Student: The target is a HIT family protein from Pseudomonadota: MIQFDINPRLEGDSLFVTDLPLCAVRLMKDANYPWLLLIPRAHDLIEIIDLEPDKQLQLMREIAQVSEALKVVTTCEKLNIGALGNQVSQLHVHVIGRFRDDPAWPGPVWGAVPPETYTPDKSEHLIAKLRDQLSG

The starting design is a 94-residue minibinder: RNPRVTLAIDGDESSVSVDGVPVDARVTLSDDGKEATYAFTLPNGETYSLVVPEVDEIMRKYREGADYIPAHARLYRGDELIVEASNQFRREDQ

Folding the sequences together gives this model.
């Protein structure tokens, strides 16, 4: 028997953007920050070192690609990149656009302010721009 | 709050559960047999569709015993897309 789950914690808290060769790219639902997730399409991955070495290199290439796309689309002043995983153990990498006037600056975004909901128009527009940047 | 939907495939049978509870889903295939739609209604009267492309490839890989079975799925409430996800199937005993 095989199972496919829709709306695990990561997918419930985020919106699908596009697929890259290794990762699904998702947008976190918190409108305070342009906040992307990269999730390798594999089960039983907890840490980056659980990937084969060639896949670790591919993950880094995709982080860089997403980072460039996010800078182009949002003109953010800084990126924060990290893999935490203390609440959701499935491997996922955050790529977050930061501005000196964002609500958490200069600290990390986690726990800084209550999440703000995207309007559908704003999230759809941002996702469309990101897809255009990532599909080339 | 979006429901958690699970698609299970066991042999030639498929089933859908919502938040761990089985639901009665109607399955339709596209004319070319490549896309499946699982339609169900929850007790609150809301109707849902889980749309899974490339089910022919999923089933071929499943029958071959492949370890990697990627899937993309779209979940609709009525005609509104509420979740779109890409990952892979997991084997129950792995």
């Amino acid at each position: 028997m095989i199972q496919f789950d829709i709306n695990p914690r990561l997918e419930g808290d985020s919106l699908f953007v596009t697929d890259l060769p290794l990762c699904a790219v998702r947008l976190m639902k918190d409108a305070n920050y342009p906040w992307l997730l990269l999730i390798p399409r594999a089960h039983d991955l907890i840490e980056i070192i659980d990937l084969e070495p060639d896949k670790q290199l591919q993950l880094m290439r995709e982080i860089a690609q997403v980072s460039e796309a996010l800078k182009v689309v949002t003109t953010c002043e800084k990126l924060n990149i990290g893999a935490l995983g203390n609440q959701v153990s499935q491997l996922h990498v955050h790529v977050i656009g930061r501005f000196r006037d964002d609500p958490a600056w200069p600290g990390p975004v986690w726990g800084a302010v209550p999440p703000e909901t995207y309007t559908p128009d704003k999230s759809e527009h941002l996702i469309a721009k990101l897809r255009d940047q990532l599909s080339g | 709050r979006n429901p958690r939907v699970t698609l299970a495939i066991d042999g030639d049978e498929s089933s859908v559960s919502v938040d761990g509870v089985p639901v009665d889903a109607r399955v339709t295939l596209s004319d070319d047999g490549k896309e499946a739609t699982y339609a169900f209604t929850l007790p609150n009267g809301e109707t849902y569709s889980l749309v899974v492309p490339e089910v022919d490839e999923i089933m071929r890989k499943y029958r071959e015993g492949a370890d990697y079975i990627p899937a993309h799925a779209r979940l609709y409430r009525g005609d509104e897309l509420i979740v779109e996800a890409s990952n892979q199937f997991r084997r129950e005993d792995q």

Where do they meet?

Tutor: The binder's first and seventh strands pair with the target's N-terminal strand, M1 to I6, and binder side chains cover its hydrophobic I2, F4 and I6. The site extends to the target's helix at P8 to G12, its strand residues F16, D19 and R26, and its loop at R41 to D44. These structures and binding effects, however plausible, are computed, not measured.

Student: What do N2L, R4Y, T6Y and D10R do in the first round?

Tutor: Together they rank lower, so the start remains the working design. Binder loop residue R4 trades its salt bridge with target D5 for a tyrosine hydrogen bond and packing, while Y6 hydrogen-bonds to target Q3 instead of D5. Losing the charge pair may matter, but no single change can be blamed.

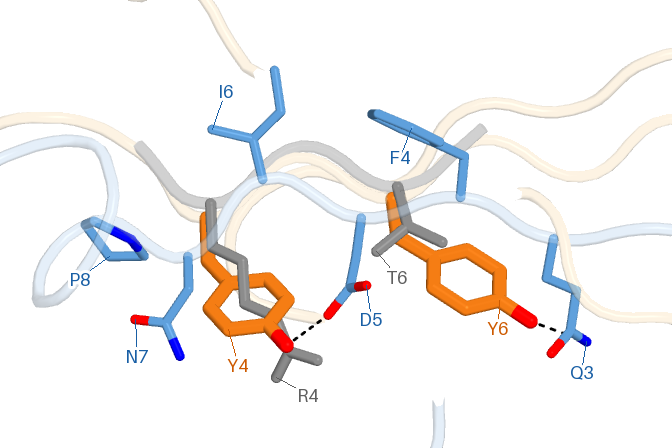
R4Y and T6Y near target Q3 to P8, with old side chains gray, new ones orange and target residues blue. In every panel, a dashed line is a polar contact in that particular model; only those that persist from model to model count as bonds in the text.

Student: What about S86A, on the seventh strand?

Tutor: It is predicted to impair binding severely. The serine hydrogen-bonds to target D19, and with alanine no reliable complex emerges. Since only a hydroxyl is removed, its bond to the carboxylate looks like an anchor.

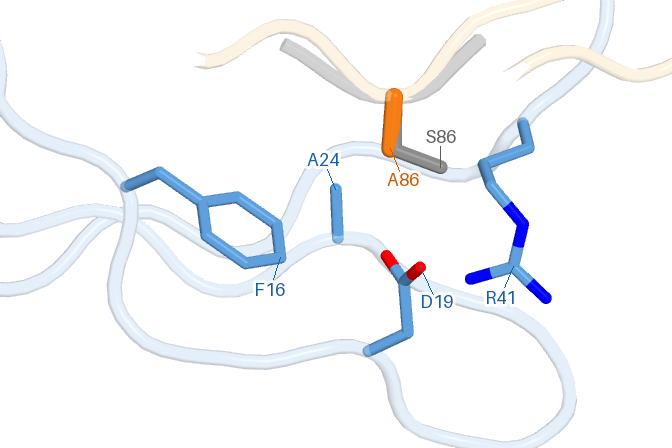
S86A beside target F16 and D19.

Student: And P3L, in the N-terminal loop?

Tutor: That scores far below the working design, with no convincing binding mode. The proline only grazes target I6 and N7, so its contacts don't explain the drop.

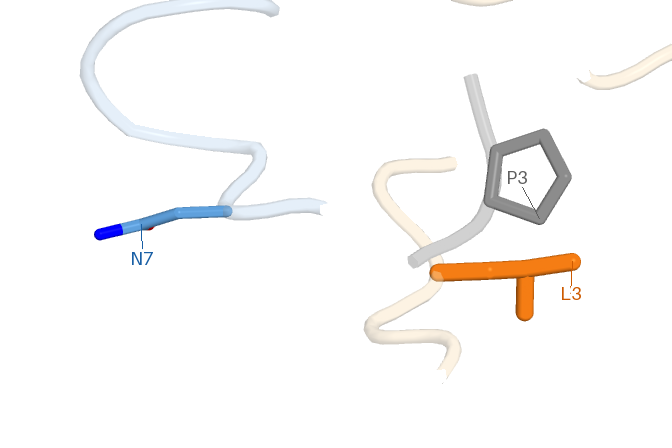
P3L beside target N7.

Student: How does N2L fare alone?

Tutor: It is predicted to be deleterious. A backbone hydrogen bond from this loop position to target N7 disappears, and leucine merely brushes target P8 and G12. Its hydrophobic side chain seems to find little to bury against.

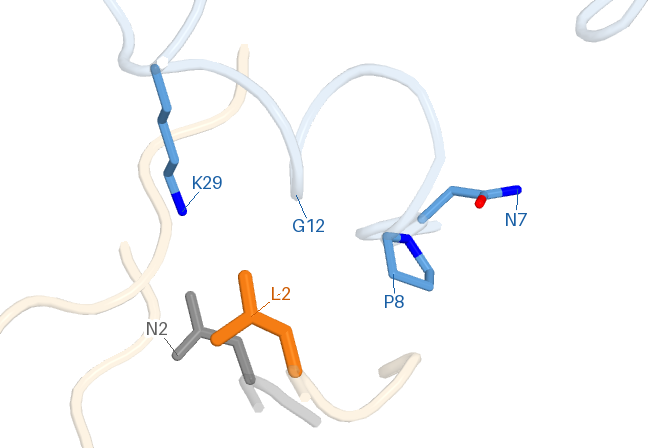
N2L near target N7, P8 and G12.

Student: Suppose R4E, Y68R, L75M and Q88H come together?

Tutor: The variant ranks far lower and cannot be placed confidently. R4E puts an acid where arginine pairs with target D5, and Y68R puts a positive charge near target R41, so repulsion is plausible. But the other changes alter residues touching target I6 and the R41 loop, leaving the cause unresolved.

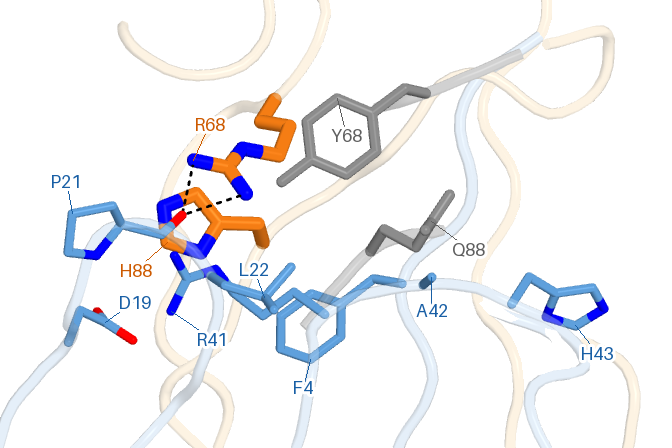
Q88H and Y68R near target R41, A42 and H43.

Student: What happens with N2T, L7V, A85G and R90A?

Tutor: They are predicted to be strongly deleterious, and the complex becomes uncertain. In the working design, binder L7 and R90 pair backbones with target F4 and Q3, while A85 touches target E11. Backbone bonds can survive substitution, but smaller side chains and a flexible glycine might undermine the strands presenting them.

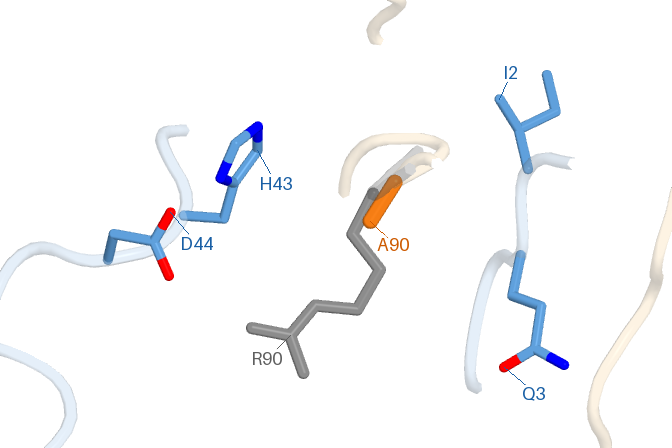
R90A near target Q3, H43 and D44.

Student: And T6I, on the first strand?

Tutor: It scores below the working design. Isoleucine still lies against target Q3 and D5 but cannot make threonine's hydrogen bond to D5. This polar face of the target strand apparently prefers a small polar partner.

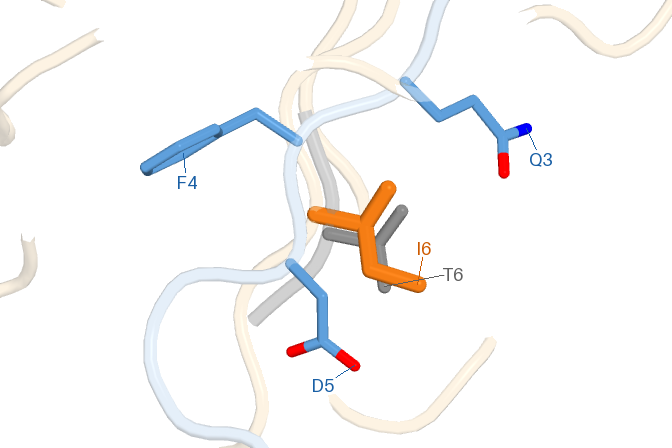
T6I across from target Q3 and D5.

Student: What does Q88A do on the seventh strand?

Tutor: It is predicted to improve binding and joins the working design. Glutamine hydrogen-bonds to the backbone of target R41 and rests against A42 and H43, whereas alanine only skims that loop. Meanwhile, binder A85 shifts from target E11 to F4 and I6. Less bulk may let the strand settle onto that hydrophobic patch.

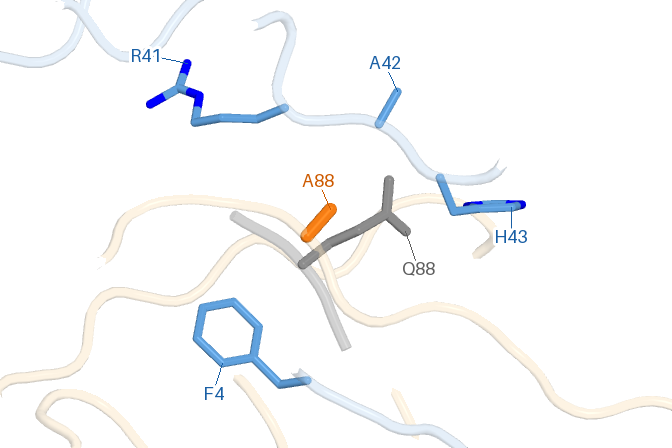
Q88A near target F4, R41, A42 and H43.

Student: How does the round with V51E, P53E, A88Q and F89L go?

Tutor: It ranks far lower. Restoring glutamine undoes the previous change, and binder A85 again leaves target F4 and I6. Leucine at 89 keeps target I2 and F4 but loses the ring's contact with Q3. Neither glutamate on the fifth strand steadily touches the target, so any effect of theirs is probably indirect.

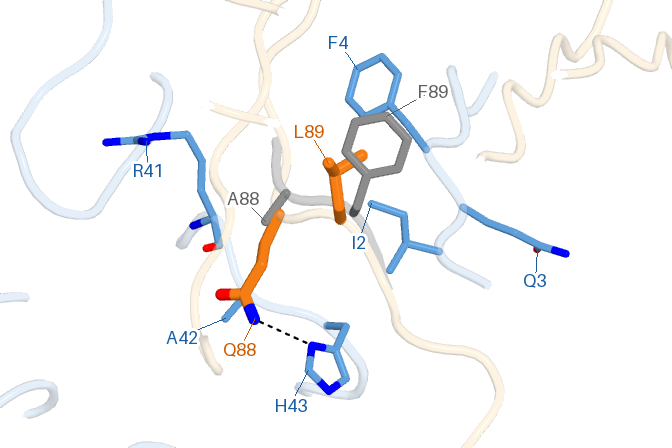
F89L and A88Q near target I2, F4, A42 and H43.

Student: And V83I, earlier on the seventh strand?

Tutor: This is predicted to be beneficial and is carried forward. Valine touches target I6 and N7; isoleucine keeps I6 and reaches E11 and G12 in the helix. That extra reach seems to outweigh the loss of backbone hydrogen bonds from binder N2 and P3 to target N7.

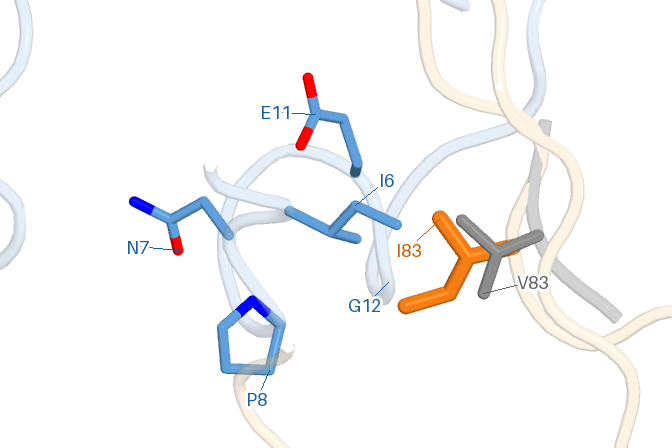
V83I near target I6, E11 and G12.

Student: What about V5D, L7V, I9L and S86A?

Tutor: They score far below the working design, without a dependable pose. Binder V5, L7 and I9 pair with the backbone of target I6, F4 and I2, and aspartate probably suits those hydrophobic neighbours poorly. However, S86A alone is already very damaging in the predictions, so the others' cost is unknown.

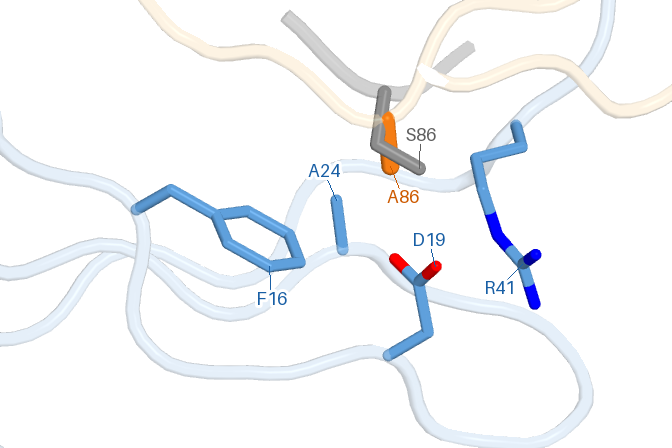
S86A with target F16, D19, A24 and R41.

Student: And D10V, E84F, A85N and R90K?

Tutor: The set is predicted to impair binding greatly, leaving no trustworthy complex. Binder A85 fits against target F4, I6 and E11, where asparagine may be too large or polar. E84's contacts with target F16 and R26, and R90's salt bridge with target D5, could also suffer. These effects can't be separated.

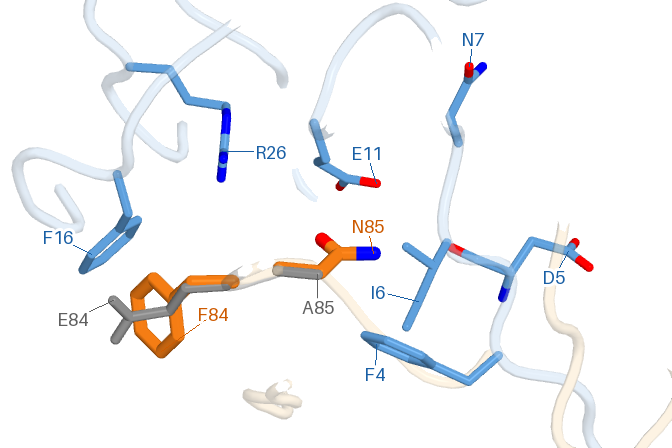
A85N and E84F near target F4, I6, F16 and R26.

Student: How does N87H compare?

Tutor: It ranks lower. This seventh-strand position keeps target F4, and histidine adds contact with R41 and a hydrogen bond to the D5 backbone. Binder I83 loses target G12, but the contacts don't clearly explain the result.

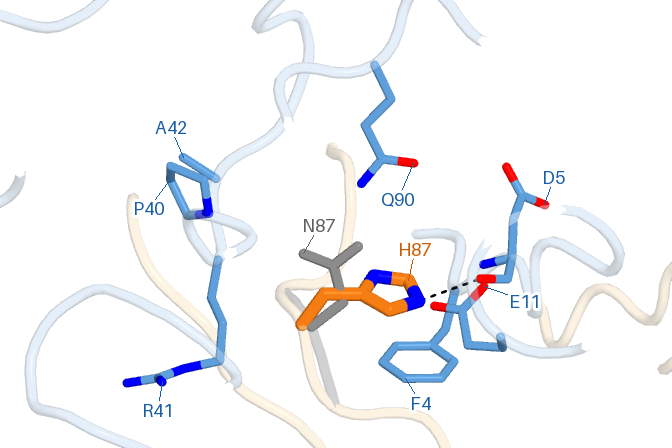
N87H near target F4, D5 and R41.

Student: Back in the loop, what about N2M?

Tutor: Methionine is predicted to be deleterious. It rests on target G12, which asparagine now only grazes. The hydrogen bond to target N7 is already gone, so its loss can't explain both this and N2L. Perhaps asparagine better suits the loop's shape or exposure.

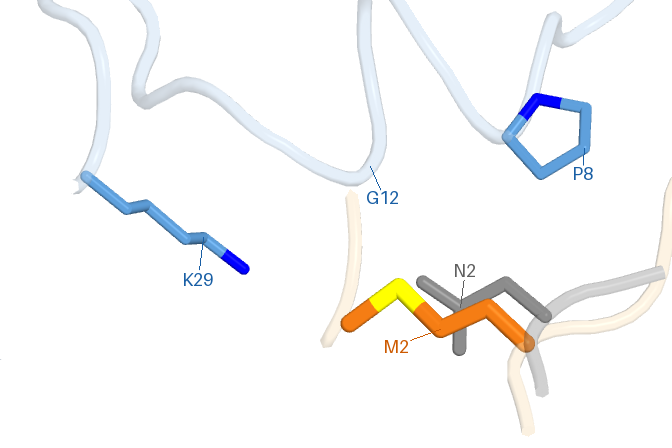
N2M near target P8 and G12.

Student: And R91K, toward the end of the seventh strand?

Tutor: It is predicted to be neutral, so arginine stays. Lysine keeps the charge but makes only glancing contact with target I2, suggesting that arginine's packing there contributes little.

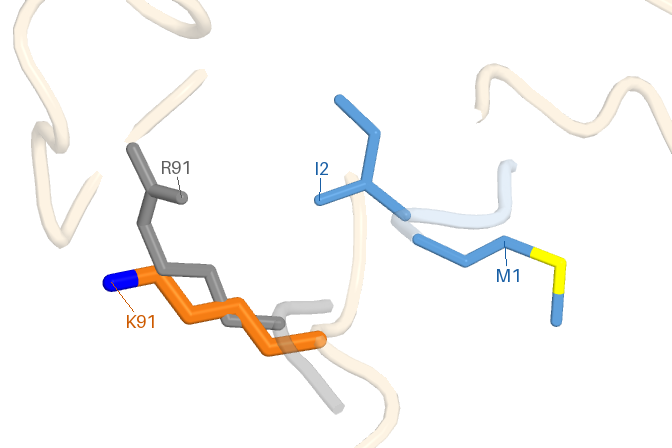
R91K beside target M1 and I2.

Student: What do P3D, A8S, V27L and E54R do?

Tutor: They score above the working design, and all are kept. On the first strand, serine packs against target M1 and hydrogen-bonds to Q3, both of which alanine hardly reaches. Binder N87 also gains a bond to the target's D5 backbone. Binder D3 stays peripheral, and L27 and R54 make no steady contact. Serine offers the most visible explanation, but nothing isolates it.

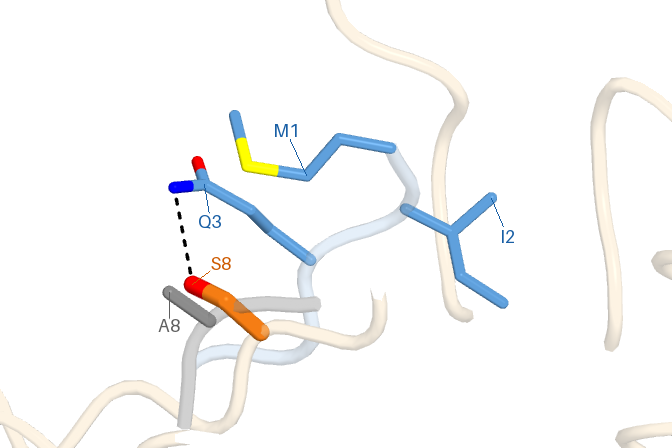
A8S across from target M1, I2 and Q3.

Student: Which design is best overall?

Tutor: The one carrying P3D, A8S, V27L, E54R, V83I and Q88A, which ranks far higher than the start and has a confidently predicted interface: RNDRVTLSIDGDESSVSVDGVPVDARLTLSDDGKEATYAFTLPNGETYSLVVPRVDEIMRKYREGADYIPAHARLYRGDELIIEASNAFRREDQ

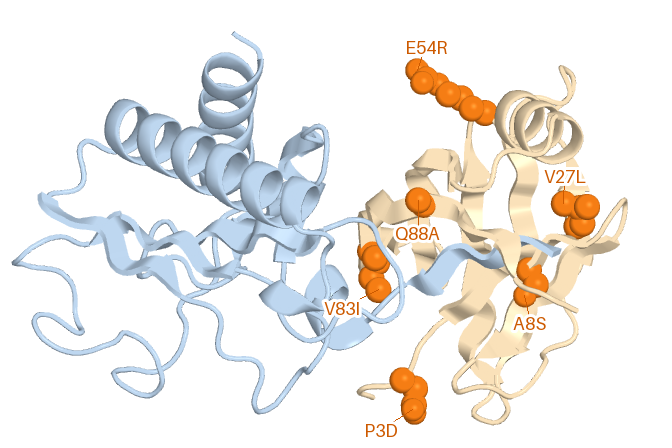
The final complex, target pale blue and binder pale orange, with changed side chains as orange spheres.

Student: So what does this target want from a binder?

Tutor: The predictions favor backbone pairing along both edges of its N-terminal strand, through binder V5, L7 and I9 on one side and R90 and E92 on the other. Hydrophobic side chains cover target I2, F4 and I6, including the ring of binder F89 and an isoleucine at 83 that also reaches the helix. Small side chains suit 88 and probably 85. Hydroxyls suit the polar spots: above all binder S86 for target D19, then T6 for D5, and possibly S8 for Q3.

They disfavor removing the hydroxyl at binder 86 or 6, long hydrophobic side chains at 2 or 3, and histidine at 87. Less certainly, since the evidence comes from combined changes, they argue against acids at 4 or 5 and against trimming L7, F89 or R90.